# Mutations in a nanobody against ribosomal processing cysteine protease Prp

The target is the ribosomal processing cysteine protease Prp, from Bacteria; the sequence may be one domain of it. The binder is a nanobody, and both chains are numbered sequentially as shown.

Target sequence: MIRVEITRGRIKVNGHAGAGAKGSDPVCAAVSTLAWTLIYGISEVIGIEVTILREAKGELEAVWKNDNSREELVLVETVCGSLREIAKKNPKRIIMNDECAS

Starting nanobody, the first incumbent: EVQLVESGGGLVQPGGSLRLSCAASGRTSRLRVMAWFRQAPGQEREFVAGITVSSGTTLYADSVRGRFTNSRDNSKNTLYLQMNSLRAEDTAVYYCAAVSVILAEGWDRPSSYRYWGQGTLVTVSS

Modelled complex:
């Protein structure tokens, strides 16, 4: 079970959906890719300072100061939407808790 | 996008010294952490040393503490690794790595770093 928490200013991904290598668990790989896409989009493309609070096997937590910009909103809502769709298709694998404004 | 180019590797006798350089170019203004990793044949990449771009705070692997010194020249966007009292077990390809996020944890994990150089070979041989 993967737990995903995402809001403006924070993302947390916990849990291990499967064992081992990247290619052996496509649901884990998809969630990880979207999480890092958000983190690097915020930090490198938009330029908002991001802090990684936790990075370990099966754990990732990052925070940033939400500047209320349109760019930040668009990116967060896009990643939220994609994560919701993955969670809908994998209800036994992913629990999603988000407070992104619709 | 950031490009990292290492230099300064070579052959050295045990007990000797070597200084590695890593020149960073491209969009370097957002970099927050730079680090050295190394990889011996048949081994996983191993953390050697890291440094924060803003404050110069350094962290070292236990195996190199007291022998290696990590430093950075802000004006040249260049990371240095001064390696003293070299041992045969220091033989490896040394990689420069960098990332644009602040790391409260995970300095020693390769997955924390987005940008990587090609590596420079250090051989310590009697």
């Amino acid at each position: 079970m993967i737990r995903v928490e995402i809001t403006r200013g924070r993302i947390k991904v916990n849990g291990h959906a499967g064992a081992g290598a990247k290619g052996s668990d496509p649901v884990c790989a998809a969630v990880s890719t979207l999480a890092w896409t958000l983190i690097y989009g915020i930090s490198e493309v938009i330029g908002i300072e991001v802090t990684i609070l936790r990075e370990a096997k099966g754990e990732l937590e990052a925070v940033w100061k939400n500047d209320n910009s349109r760019e930040e909103l668009v990116l967060v809502e896009t990643v939220c939407g994609s994560l919701r769709e993955i969670a809908k298709k994998n209800p036994k694998r992913i629990i999603m808790n988000d407070e992104c404004a619709s | 996008e950031v490009q990292l180019v290492e230099s300064g590797g070579g052959l050295v006798q045990p007990g000797g010294s070597l200084r590695l350089s890593c020149a960073a170019s491209g969009r370097t203004s957002r970099l927050r952490v730079m680090a050295w990793f190394r990889q011996a044949p048949g081994q996983e990449r191993e953390f050697v040393a890291g440094i924060t771009v803003s404050s110069g705070t350094t962290l070292y692997a236990d195996s190199v503490r007291g022998r290696f010194t990590n430093s950075r020249d802000n004006s040249k966007n260049t990371l240095y690794l001064q390696m003293n009292s070299l041992r045969a077990e220091d033989t490896a390809v040394y990689y420069c790595a960098a990332v644009s996020v602040i790391l409260a944890e995970g300095w020693d994990r390769p997955s924390s770093y987005r940008y990587w150089g090609q590596g420079t070979l250090v051989t310590v041989s009697s």

Every structure, contact and outcome below is a model's prediction, and none has been tested in the laboratory.

## Trial 1: A104Y

What happens when the small A104, in the binder's CDR3, becomes a large aromatic tyrosine?

Prediction: A104Y is expected to reduce affinity by a wide margin, so the starting design remains the incumbent. In that design, the backbone of A104 forms an H-bond with the backbone of the target's I52. With tyrosine there, the model finds no pose it can trust, so there are no new contacts to compare. A likely reason is size: alanine adds almost no bulk beside this backbone pairing, whereas tyrosine brings a whole ring that may be hard to place.

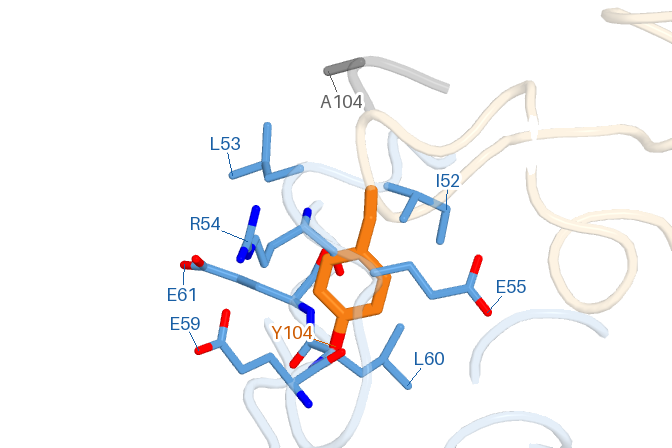
A104Y laid onto the earlier design's pose, with the old side chain in gray, the new one in orange and the target's residues, including I52, L53, R54 and E55, in blue. Throughout, dashed lines are the polar contacts of just the one model drawn; the text counts only contacts that most of the models share.

## Trial 2: S100D

S100 is also in CDR3. What does swapping its small, neutral hydroxyl side chain for a negatively charged aspartate do?

Prediction: the variant ranks far lower than the incumbent, and S100 is kept. Before the mutation, S100 H-bonds to the target's S43 and E44 and packs against E44. Afterwards, the predicted placement is too uncertain for any contact to be read from it. The probable problem is charge, since aspartate puts a second negative group next to the target's acidic E44, where like charges repel. Serine is polar without carrying that penalty.

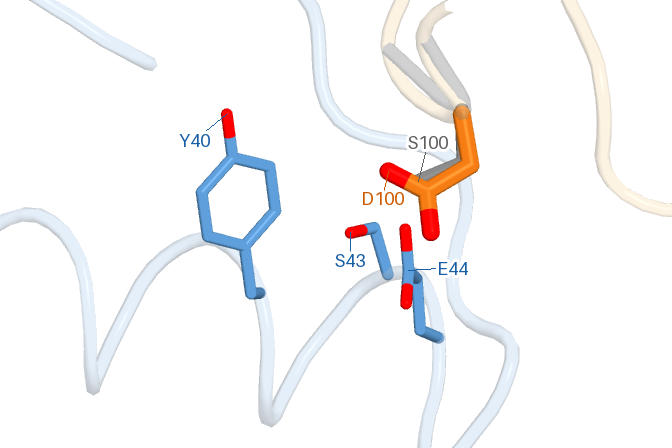
S100D laid onto the earlier design's pose, near the target's Y40, S43 and E44.

## Trial 3: R32Y/A104V

Here two loops change at once. In CDR1, the positively charged R32 becomes tyrosine; in CDR3, A104 becomes the somewhat larger valine. How does the pair fare?

Prediction: R32Y/A104V is expected to hurt binding badly, and neither mutation is carried forward. In the incumbent, R32 makes a salt bridge with the target's E49, while A104 pairs backbone to backbone with the target's I52. The double variant has no dependable modelled pose. Tyrosine cannot replace the positive charge facing E49, which may contribute to the loss. The two mutations were made together, however, so the damage cannot be assigned to either one.

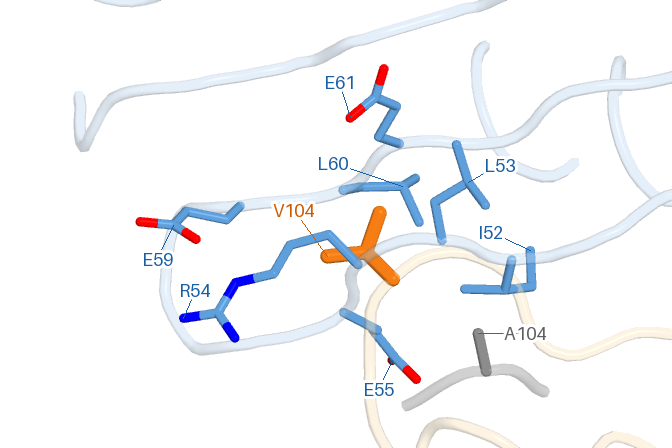
A104V laid onto the earlier design's pose, with target residues including I52, L53, R54 and E55.

## Trial 4: L103R

L103 is a greasy CDR3 residue. Does a long, positively charged arginine suit its position?

Prediction: L103R is expected to enhance affinity, and it becomes the new incumbent. L103 packs on the target's I52. R103 keeps that packing and adds a salt bridge with the target's E55, so the new charge plausibly finds a partner without giving up the greasy contact.

Other contacts shift too. In CDR1, R27, R30 and R32 gain H-bonds to the backbone of the target's E44, I46 and G47 respectively. In CDR3, V101 stops packing on V50, E105 on R54 and R109 on A56. The gain comes with a general resettling of the interface, not one new contact alone.

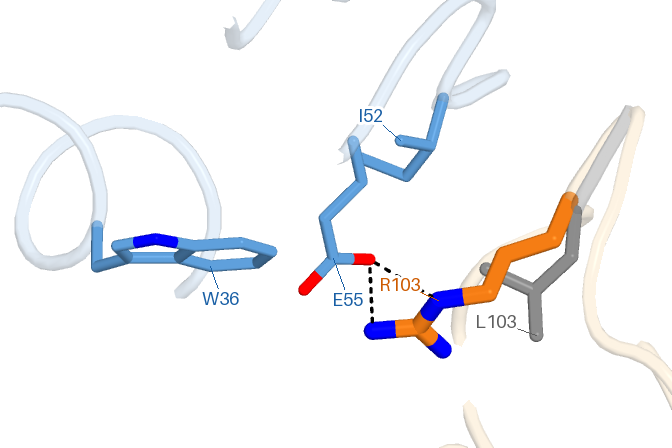
L103R beside the target's W36, I52 and E55.

## Trial 5: R103K/Y115T

Can lysine, which is also positively charged, stand in for R103 while the nearby CDR3 residue Y115 is cut down to threonine?

Prediction: this pair ranks far below the incumbent, which stays unchanged. The incumbent's R103 packs on the target's I52 and bridges to E55, and its Y115 H-bonds to and packs on E44. None of these contacts can be followed into the variant, because its pose is unreliable. Lysine keeps the charge, so loss of charge at position 103 is not the explanation. Threonine removes the aromatic ring at 115, which may matter, but the trial does not separate the two effects.

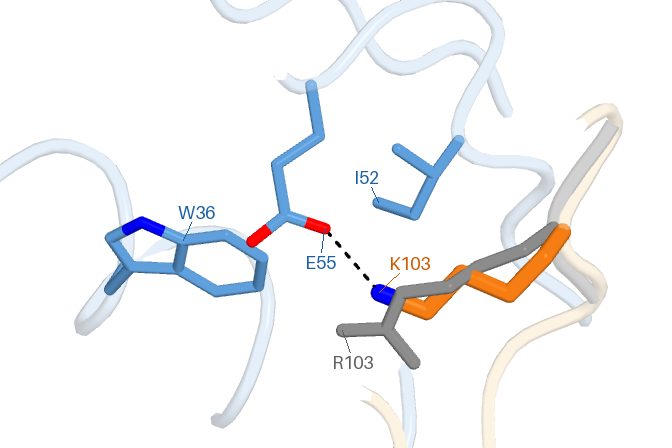
R103K beside the target's W36, I52 and E55.

## Trial 6: R30T/R32L

What if CDR1 loses two arginines, with R30 becoming the small, polar threonine and R32 the greasy leucine?

Prediction: the double variant is predicted to bind much more weakly, and both arginines stay. R30 H-bonds to the backbone of the target's E44, V45 and I46 and packs on E44 and G47. R32 H-bonds to the backbone of G47 and packs on E49. With both replaced, the model no longer settles on a convincing arrangement. Threonine is much shorter than arginine, and leucine has no polar group with which to H-bond, so together they probably give up much of this network. How the loss divides between them is unknown.

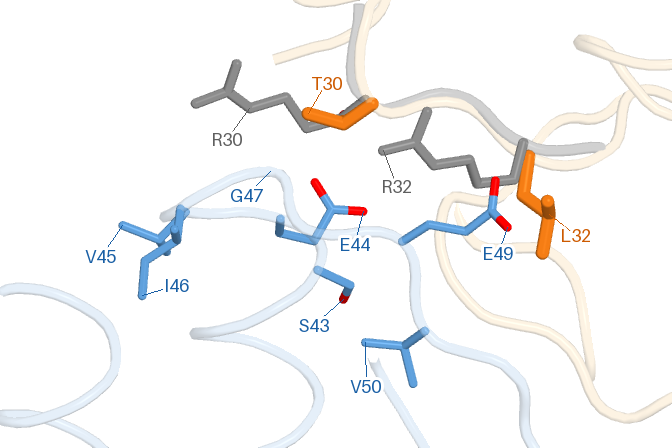
R30T and R32L laid onto the earlier design's pose, near target residues S43 to G47, E49 and V50.

## Trial 7: R30N

Now R30 changes alone. Is asparagine, shorter and uncharged but still polar, enough at this CDR1 position?

Prediction: R30N is expected to reduce affinity, and the incumbent keeps its arginine. The interface survives in the model, so the cost can be read directly. N30 still H-bonds to the backbone of the target's E44, but the H-bonds to V45 and I46 disappear, as does the packing on E44 and G47. V101 of the binder regains packing on the target's V50, which does not appear to make up the difference. The simplest inference is reach: asparagine is polar but too short to cover the same stretch of target.

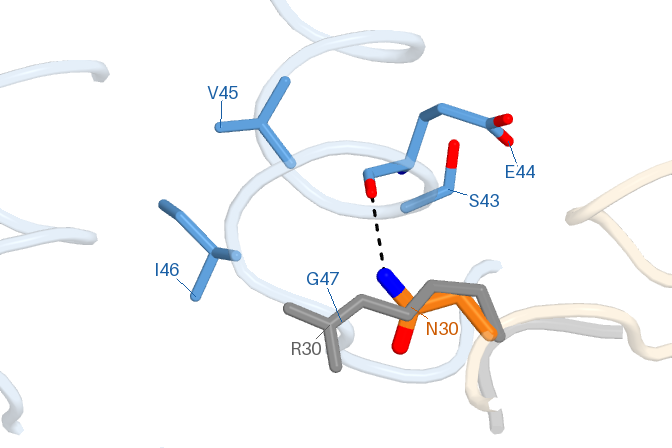
R30N beside the target's S43, E44, V45, I46 and G47.

## Trial 8: R30Y/S100T

Would a broad aromatic at position 30 do better, paired with threonine, a slightly bulkier hydroxyl residue, at position 100?

Prediction: the pair ranks lower than the incumbent and is set aside. T100 reproduces what S100 does, H-bonding to and packing on the target's E44. Y30 still packs on E44 and G47, but the H-bonds that R30 makes to the backbone of E44, V45 and I46 are gone. V101 again gains packing on V50. The lost H-bonds are a reasonable explanation, though an effect of S100T that the contacts do not show cannot be excluded.

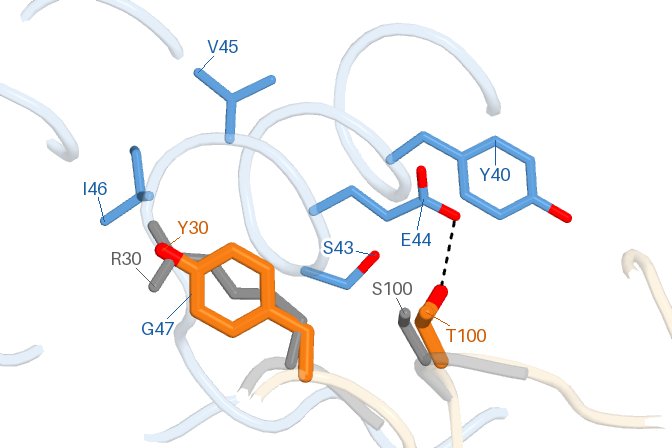
R30Y and S100T beside target residues including Y40, S43, E44 and G47.

## Trial 9: R27Y/R103S

What follows when two positive charges go at once, with R27 in CDR1 becoming tyrosine and R103 in CDR3 becoming serine?

Prediction: affinity is expected to fall sharply, so the incumbent holds. Its R27 H-bonds to the backbone of the target's E44 and also forms a salt bridge with that residue, while R103 packs on I52 and bridges to E55. Neither replacement carries a charge, so both salt bridges must be lost, and serine is also too small to offer much packing. The variant's pose is not trustworthy, and the two losses cannot be weighed separately.

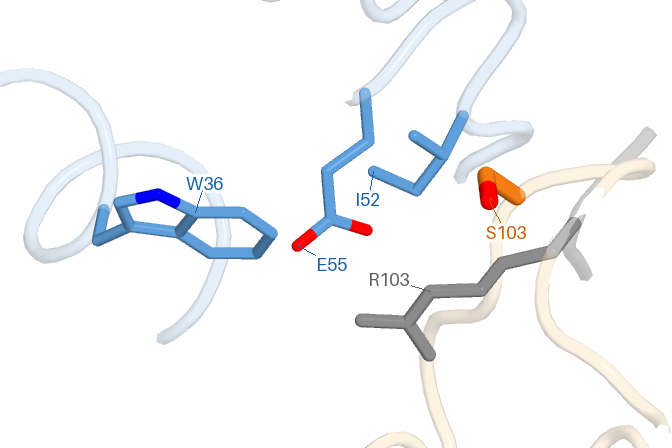
R103S laid onto the earlier design's pose, near the target's W36, I52 and E55.

## Trial 10: S100N/S112N

Two CDR3 serines become asparagines, which are longer but still polar and neutral. Does this change anything?

Prediction: S100N/S112N is expected to help, and both mutations enter the incumbent. The contacts explain little of this. N100 H-bonds to and packs on the target's E44, just as S100 does, and position 112 has no steady target contact before or after. Elsewhere, S54 in CDR2 gains an H-bond to the target's E49, while Y115 loses its H-bond to and packing on E44. The benefit therefore belongs to the pair, with no clear cause. N100 does at least show that a neutral polar side chain is compatible with E44.

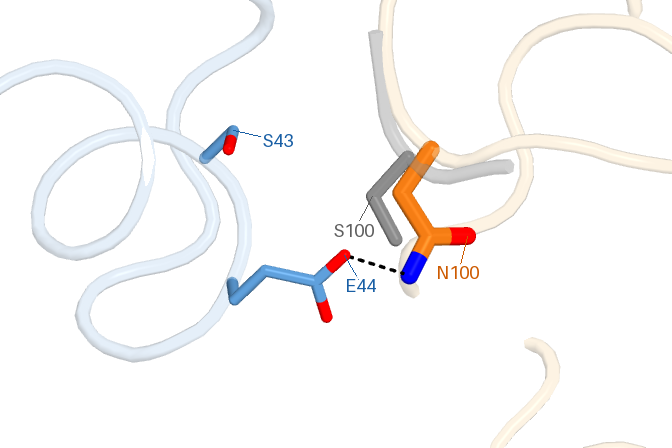
S100N beside the target's S43 and E44.

## Trial 11: N100H/R103F

Can two CDR3 rings serve here, with histidine replacing N100 and phenylalanine replacing R103?

Prediction: the variant ranks much lower, and the incumbent is retained. Position 100 actually gains contacts: H100 H-bonds to and packs on both S43 and E44 of the target, where N100 reaches only E44. F103 keeps the packing on I52 but loses the salt bridge with E55, since phenylalanine has no charge. That loss is the most visible candidate for the drop. Gained H-bonds from R109 to the backbone of E55 and from Y115 to E44 do not rescue the design, and the H-bond from S54 to E49 is lost.

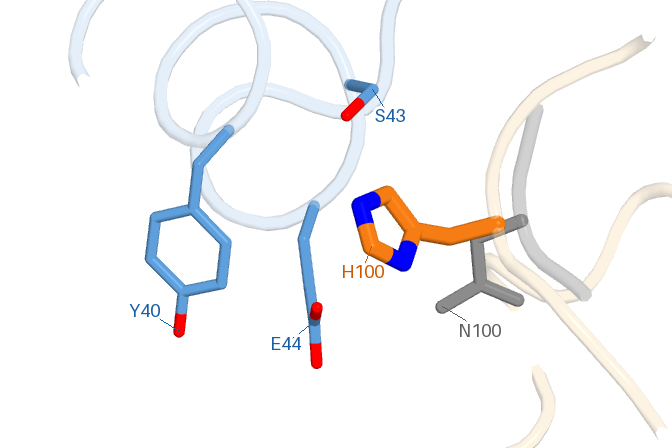
N100H beside the target's Y40, S43 and E44.

## Trial 12: I102Q/A104W

What if the middle of CDR3 is altered, with greasy I102 becoming polar glutamine and A104 becoming tryptophan, the largest side chain?

Prediction: this is expected to hurt severely, and the incumbent does not change. I102 packs on the target's E49 and T51, and its backbone pairs with the backbone of V50 and I52. A104 pairs with I52 in the same way and packs on L53. The model cannot place the variant with confidence. Glutamine's polarity and tryptophan's bulk may each disturb this closely paired stretch, but the trial cannot say which matters more.

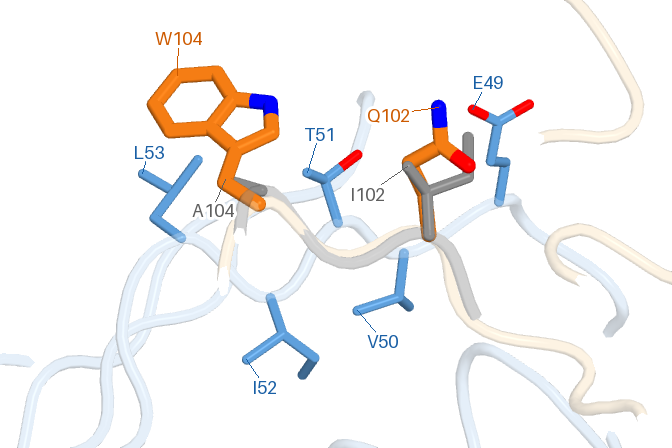
I102Q and A104W beside the target's E49, V50, T51, I52 and L53.

## Trial 13: R103Y/E105P

Is tyrosine, polar at its tip but uncharged, an acceptable R103 substitute when the acidic E105 also becomes proline?

Prediction: R103Y/E105P is predicted to bind more weakly, and it is not adopted. Y103 manages a partial replacement, packing on the target's I52 and H-bonding to E55 where R103 has a salt bridge. P105 makes only slight contact with I52 and L53, whereas E105 bridges to the target's R54. A104 also stops packing on L53. Two charge pairings are lost, which fits the weaker ranking, although the share due to each mutation stays unresolved.

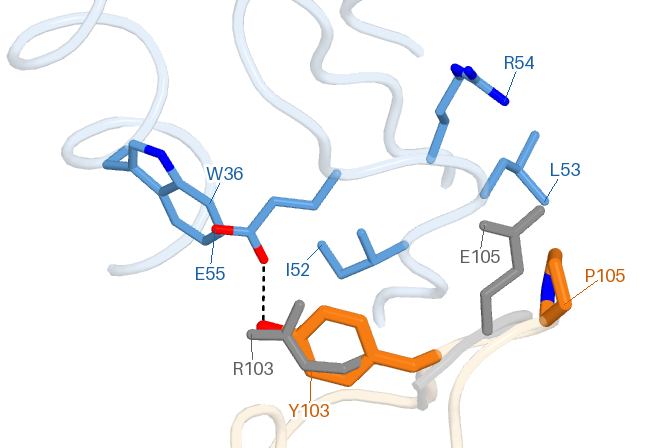
R103Y and E105P beside the target's W36, I52, L53, R54 and E55.

## Trial 14: R30Y/T52I

Tyrosine returns to position 30 in CDR1, this time with T52 in CDR2 becoming the greasy isoleucine. How does this combination rank?

Prediction: it ranks higher, and R30Y/T52I gives the new incumbent. R30 in the previous incumbent H-bonds to the backbone of the target's E44 and V45 and packs on G47. Y30 packs on E44, V45, I46 and G47 and H-bonds to the backbone of V45 and I46. Its aromatic ring plausibly provides a broad packing surface while its hydroxyl keeps it polar. Position 52 has no steady target contact in either design, so any contribution from T52I is unexplained, and the improvement is credited to the pair.

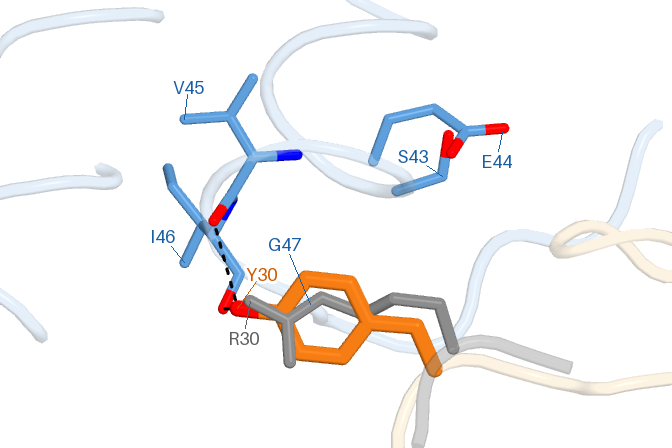
R30Y beside the target's S43, E44, V45, I46 and G47.

## Trial 15: R27D/A104F

What does reversing the charge at R27 do, when A104 also becomes the aromatic phenylalanine?

Prediction: affinity is expected to drop steeply, and the incumbent stands. R27 H-bonds to the backbone of the target's E44; D27 has no steady target contact. The salt bridge between the binder's R114 and E44 disappears as well. A negative charge near acidic E44 is a plausible cause. F104 keeps the backbone pairing with I52 and the packing on L53, so the contacts show no harm from the larger side chain, though they do not clear it either.

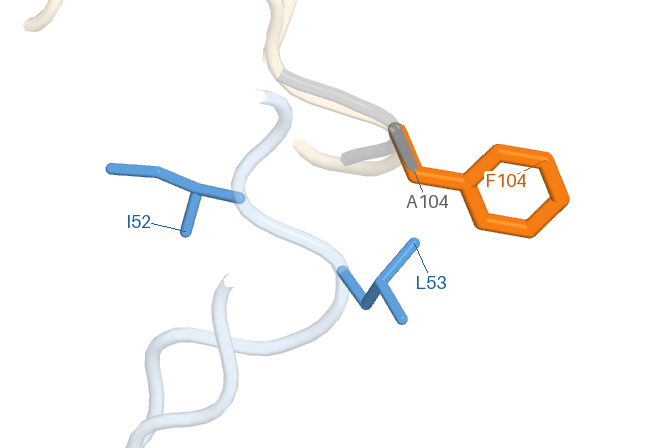
A104F beside the target's I52 and L53.

## Trial 16: Y30R/R103V

Should arginine go back in at position 30, while R103 becomes the short, greasy valine?

Prediction: the variant is predicted to bind far more weakly, so Y30 and R103 both remain. R30 H-bonds to the backbone of the target's E44 and V45 and packs on G47, but it lacks Y30's packing on E44, V45 and I46. V103 has only a marginal contact with I52 and no salt bridge with E55. Valine's lack of charge and shorter length offer a likely reason for much of the loss, with the change at position 30 a possible contributor.

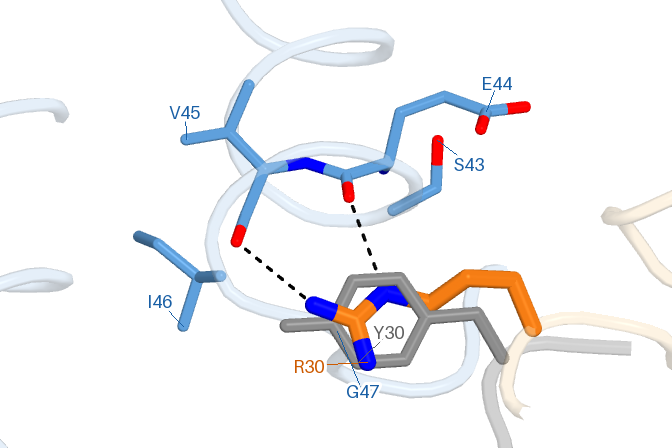
Y30R beside the target's S43, E44, V45, I46 and G47.

## Trial 17: R103N/E105I

What if both charged CDR3 residues become neutral, R103 as asparagine and E105 as isoleucine?

Prediction: the pair is expected to hurt binding greatly, and the incumbent is unchanged. It starts with R103 packing on the target's I52 and bridging to E55, and E105 bridging to R54. Neither new side chain is charged, so neither salt bridge can form, a likely source of trouble. No reliable pose emerges to show what replaces them, and the two mutations cannot be judged apart.

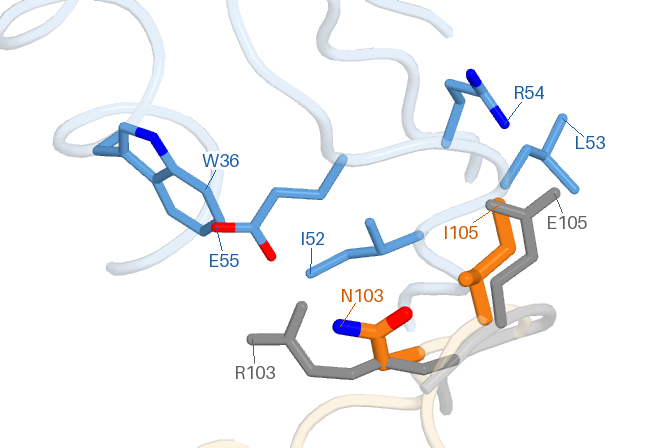
R103N and E105I laid onto the earlier design's pose, near the target's W36, I52, L53, R54 and E55.

## Trial 18: R32K/Y115W

Does lysine serve as well as arginine at position 32 in CDR1, with the larger tryptophan replacing Y115 in CDR3?

Prediction: this variant ranks far lower, and the incumbent carries on. K32 still packs on the target's E49 but loses R32's H-bond to the backbone of G47. Y115 has only a faint contact with E44, and W115 has no steady one. Y30 shifts too, gaining an H-bond to the backbone of E44 but losing both its H-bond to and its packing on I46. Keeping the positive charge at 32 is evidently not sufficient in this pair, but these modest contact changes do not fully explain so large a drop.

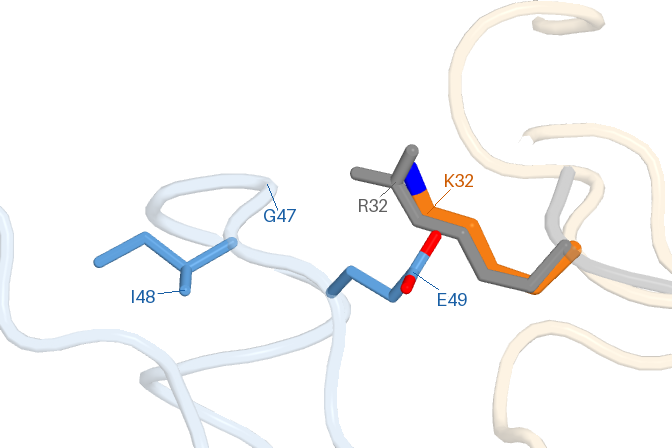
R32K beside the target's G47, I48 and E49.

## Trial 19: Y30R/N100S

What if positions 30 and 100 both return to their starting residues, arginine and serine, with the incumbent's other mutations left in place?

Prediction: Y30R/N100S is expected to reduce affinity, and the incumbent keeps Y30 and N100. S100 makes the same kinds of contact with the target's E44 as N100 does. R30 H-bonds to the backbone of E44 and V45 and packs on E44 and G47, but loses Y30's packing on V45 and I46 and its H-bond to the backbone of I46. Y115 gains an H-bond to E44. The narrower packing at position 30 is the clearest visible difference, though N100S may also contribute.

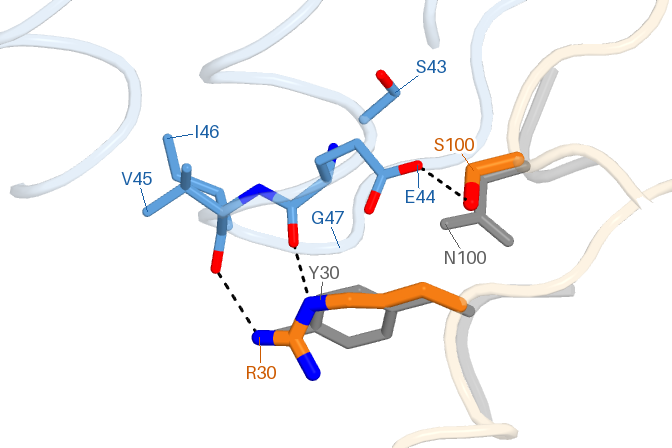
Y30R and N100S beside the target's S43, E44, V45, I46 and G47.

## Which design ranks highest overall?

Prediction: the incumbent set by R30Y/T52I is the overall best, and it is expected to bind far more tightly than the starting design. It differs from the start by R30Y, T52I, S100N, L103R and S112N.

Best design: EVQLVESGGGLVQPGGSLRLSCAASGRTSYLRVMAWFRQAPGQEREFVAGIIVSSGTTLYADSVRGRFTNSRDNSKNTLYLQMNSLRAEDTAVYYCAAVNVIRAEGWDRPSNYRYWGQGTLVTVSS

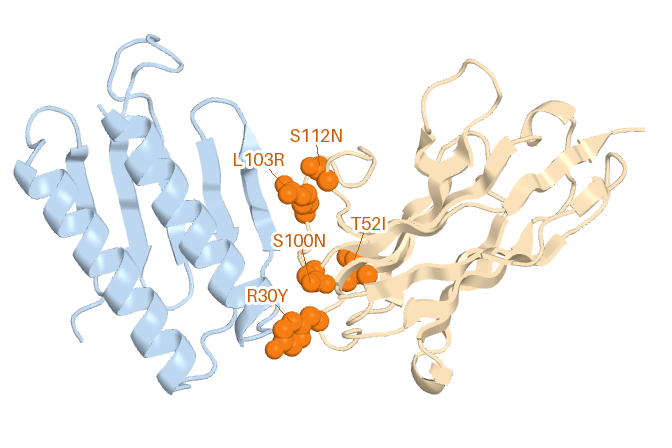
The whole final complex, with the target in pale blue, the binder in pale orange and the side chains that differ from the start as orange spheres.

## What does this target want from a binder?

The predictions favor a CDR3 that pairs with the target's strand through its backbone, with well-matched charges on either side. I102 and A104 supply that pairing at V50 and I52. A greasy residue at 102 and a small one at 104 are the safest choices: every larger residue tried at 104 ranks far lower, though only tyrosine was tested alone.

At 103, the predictions favor arginine, which packs on I52 and bridges to E55. All its replacements rank lower, including lysine, but each was tested with a second mutation. An acidic residue at 105 suits the target's R54, with the same caution.

Around the acidic E44, position 100 wants a neutral polar side chain. Aspartate there is clearly disfavored, and a negative charge at 27 looks risky too. R27 and R114 supply favorable positive charge nearby, although R114 was never varied.

In CDR1, position 30 needs reach across E44 to G47. Asparagine alone is too little; tyrosine does well alongside T52I but not alongside S100T in an earlier background, so its value may depend on context. Arginine at 32 suits G47 and E49, and its replacements all rank far lower, again only in pairs. The benefits of T52I and S112N have no visible contact behind them and are best treated as unexplained.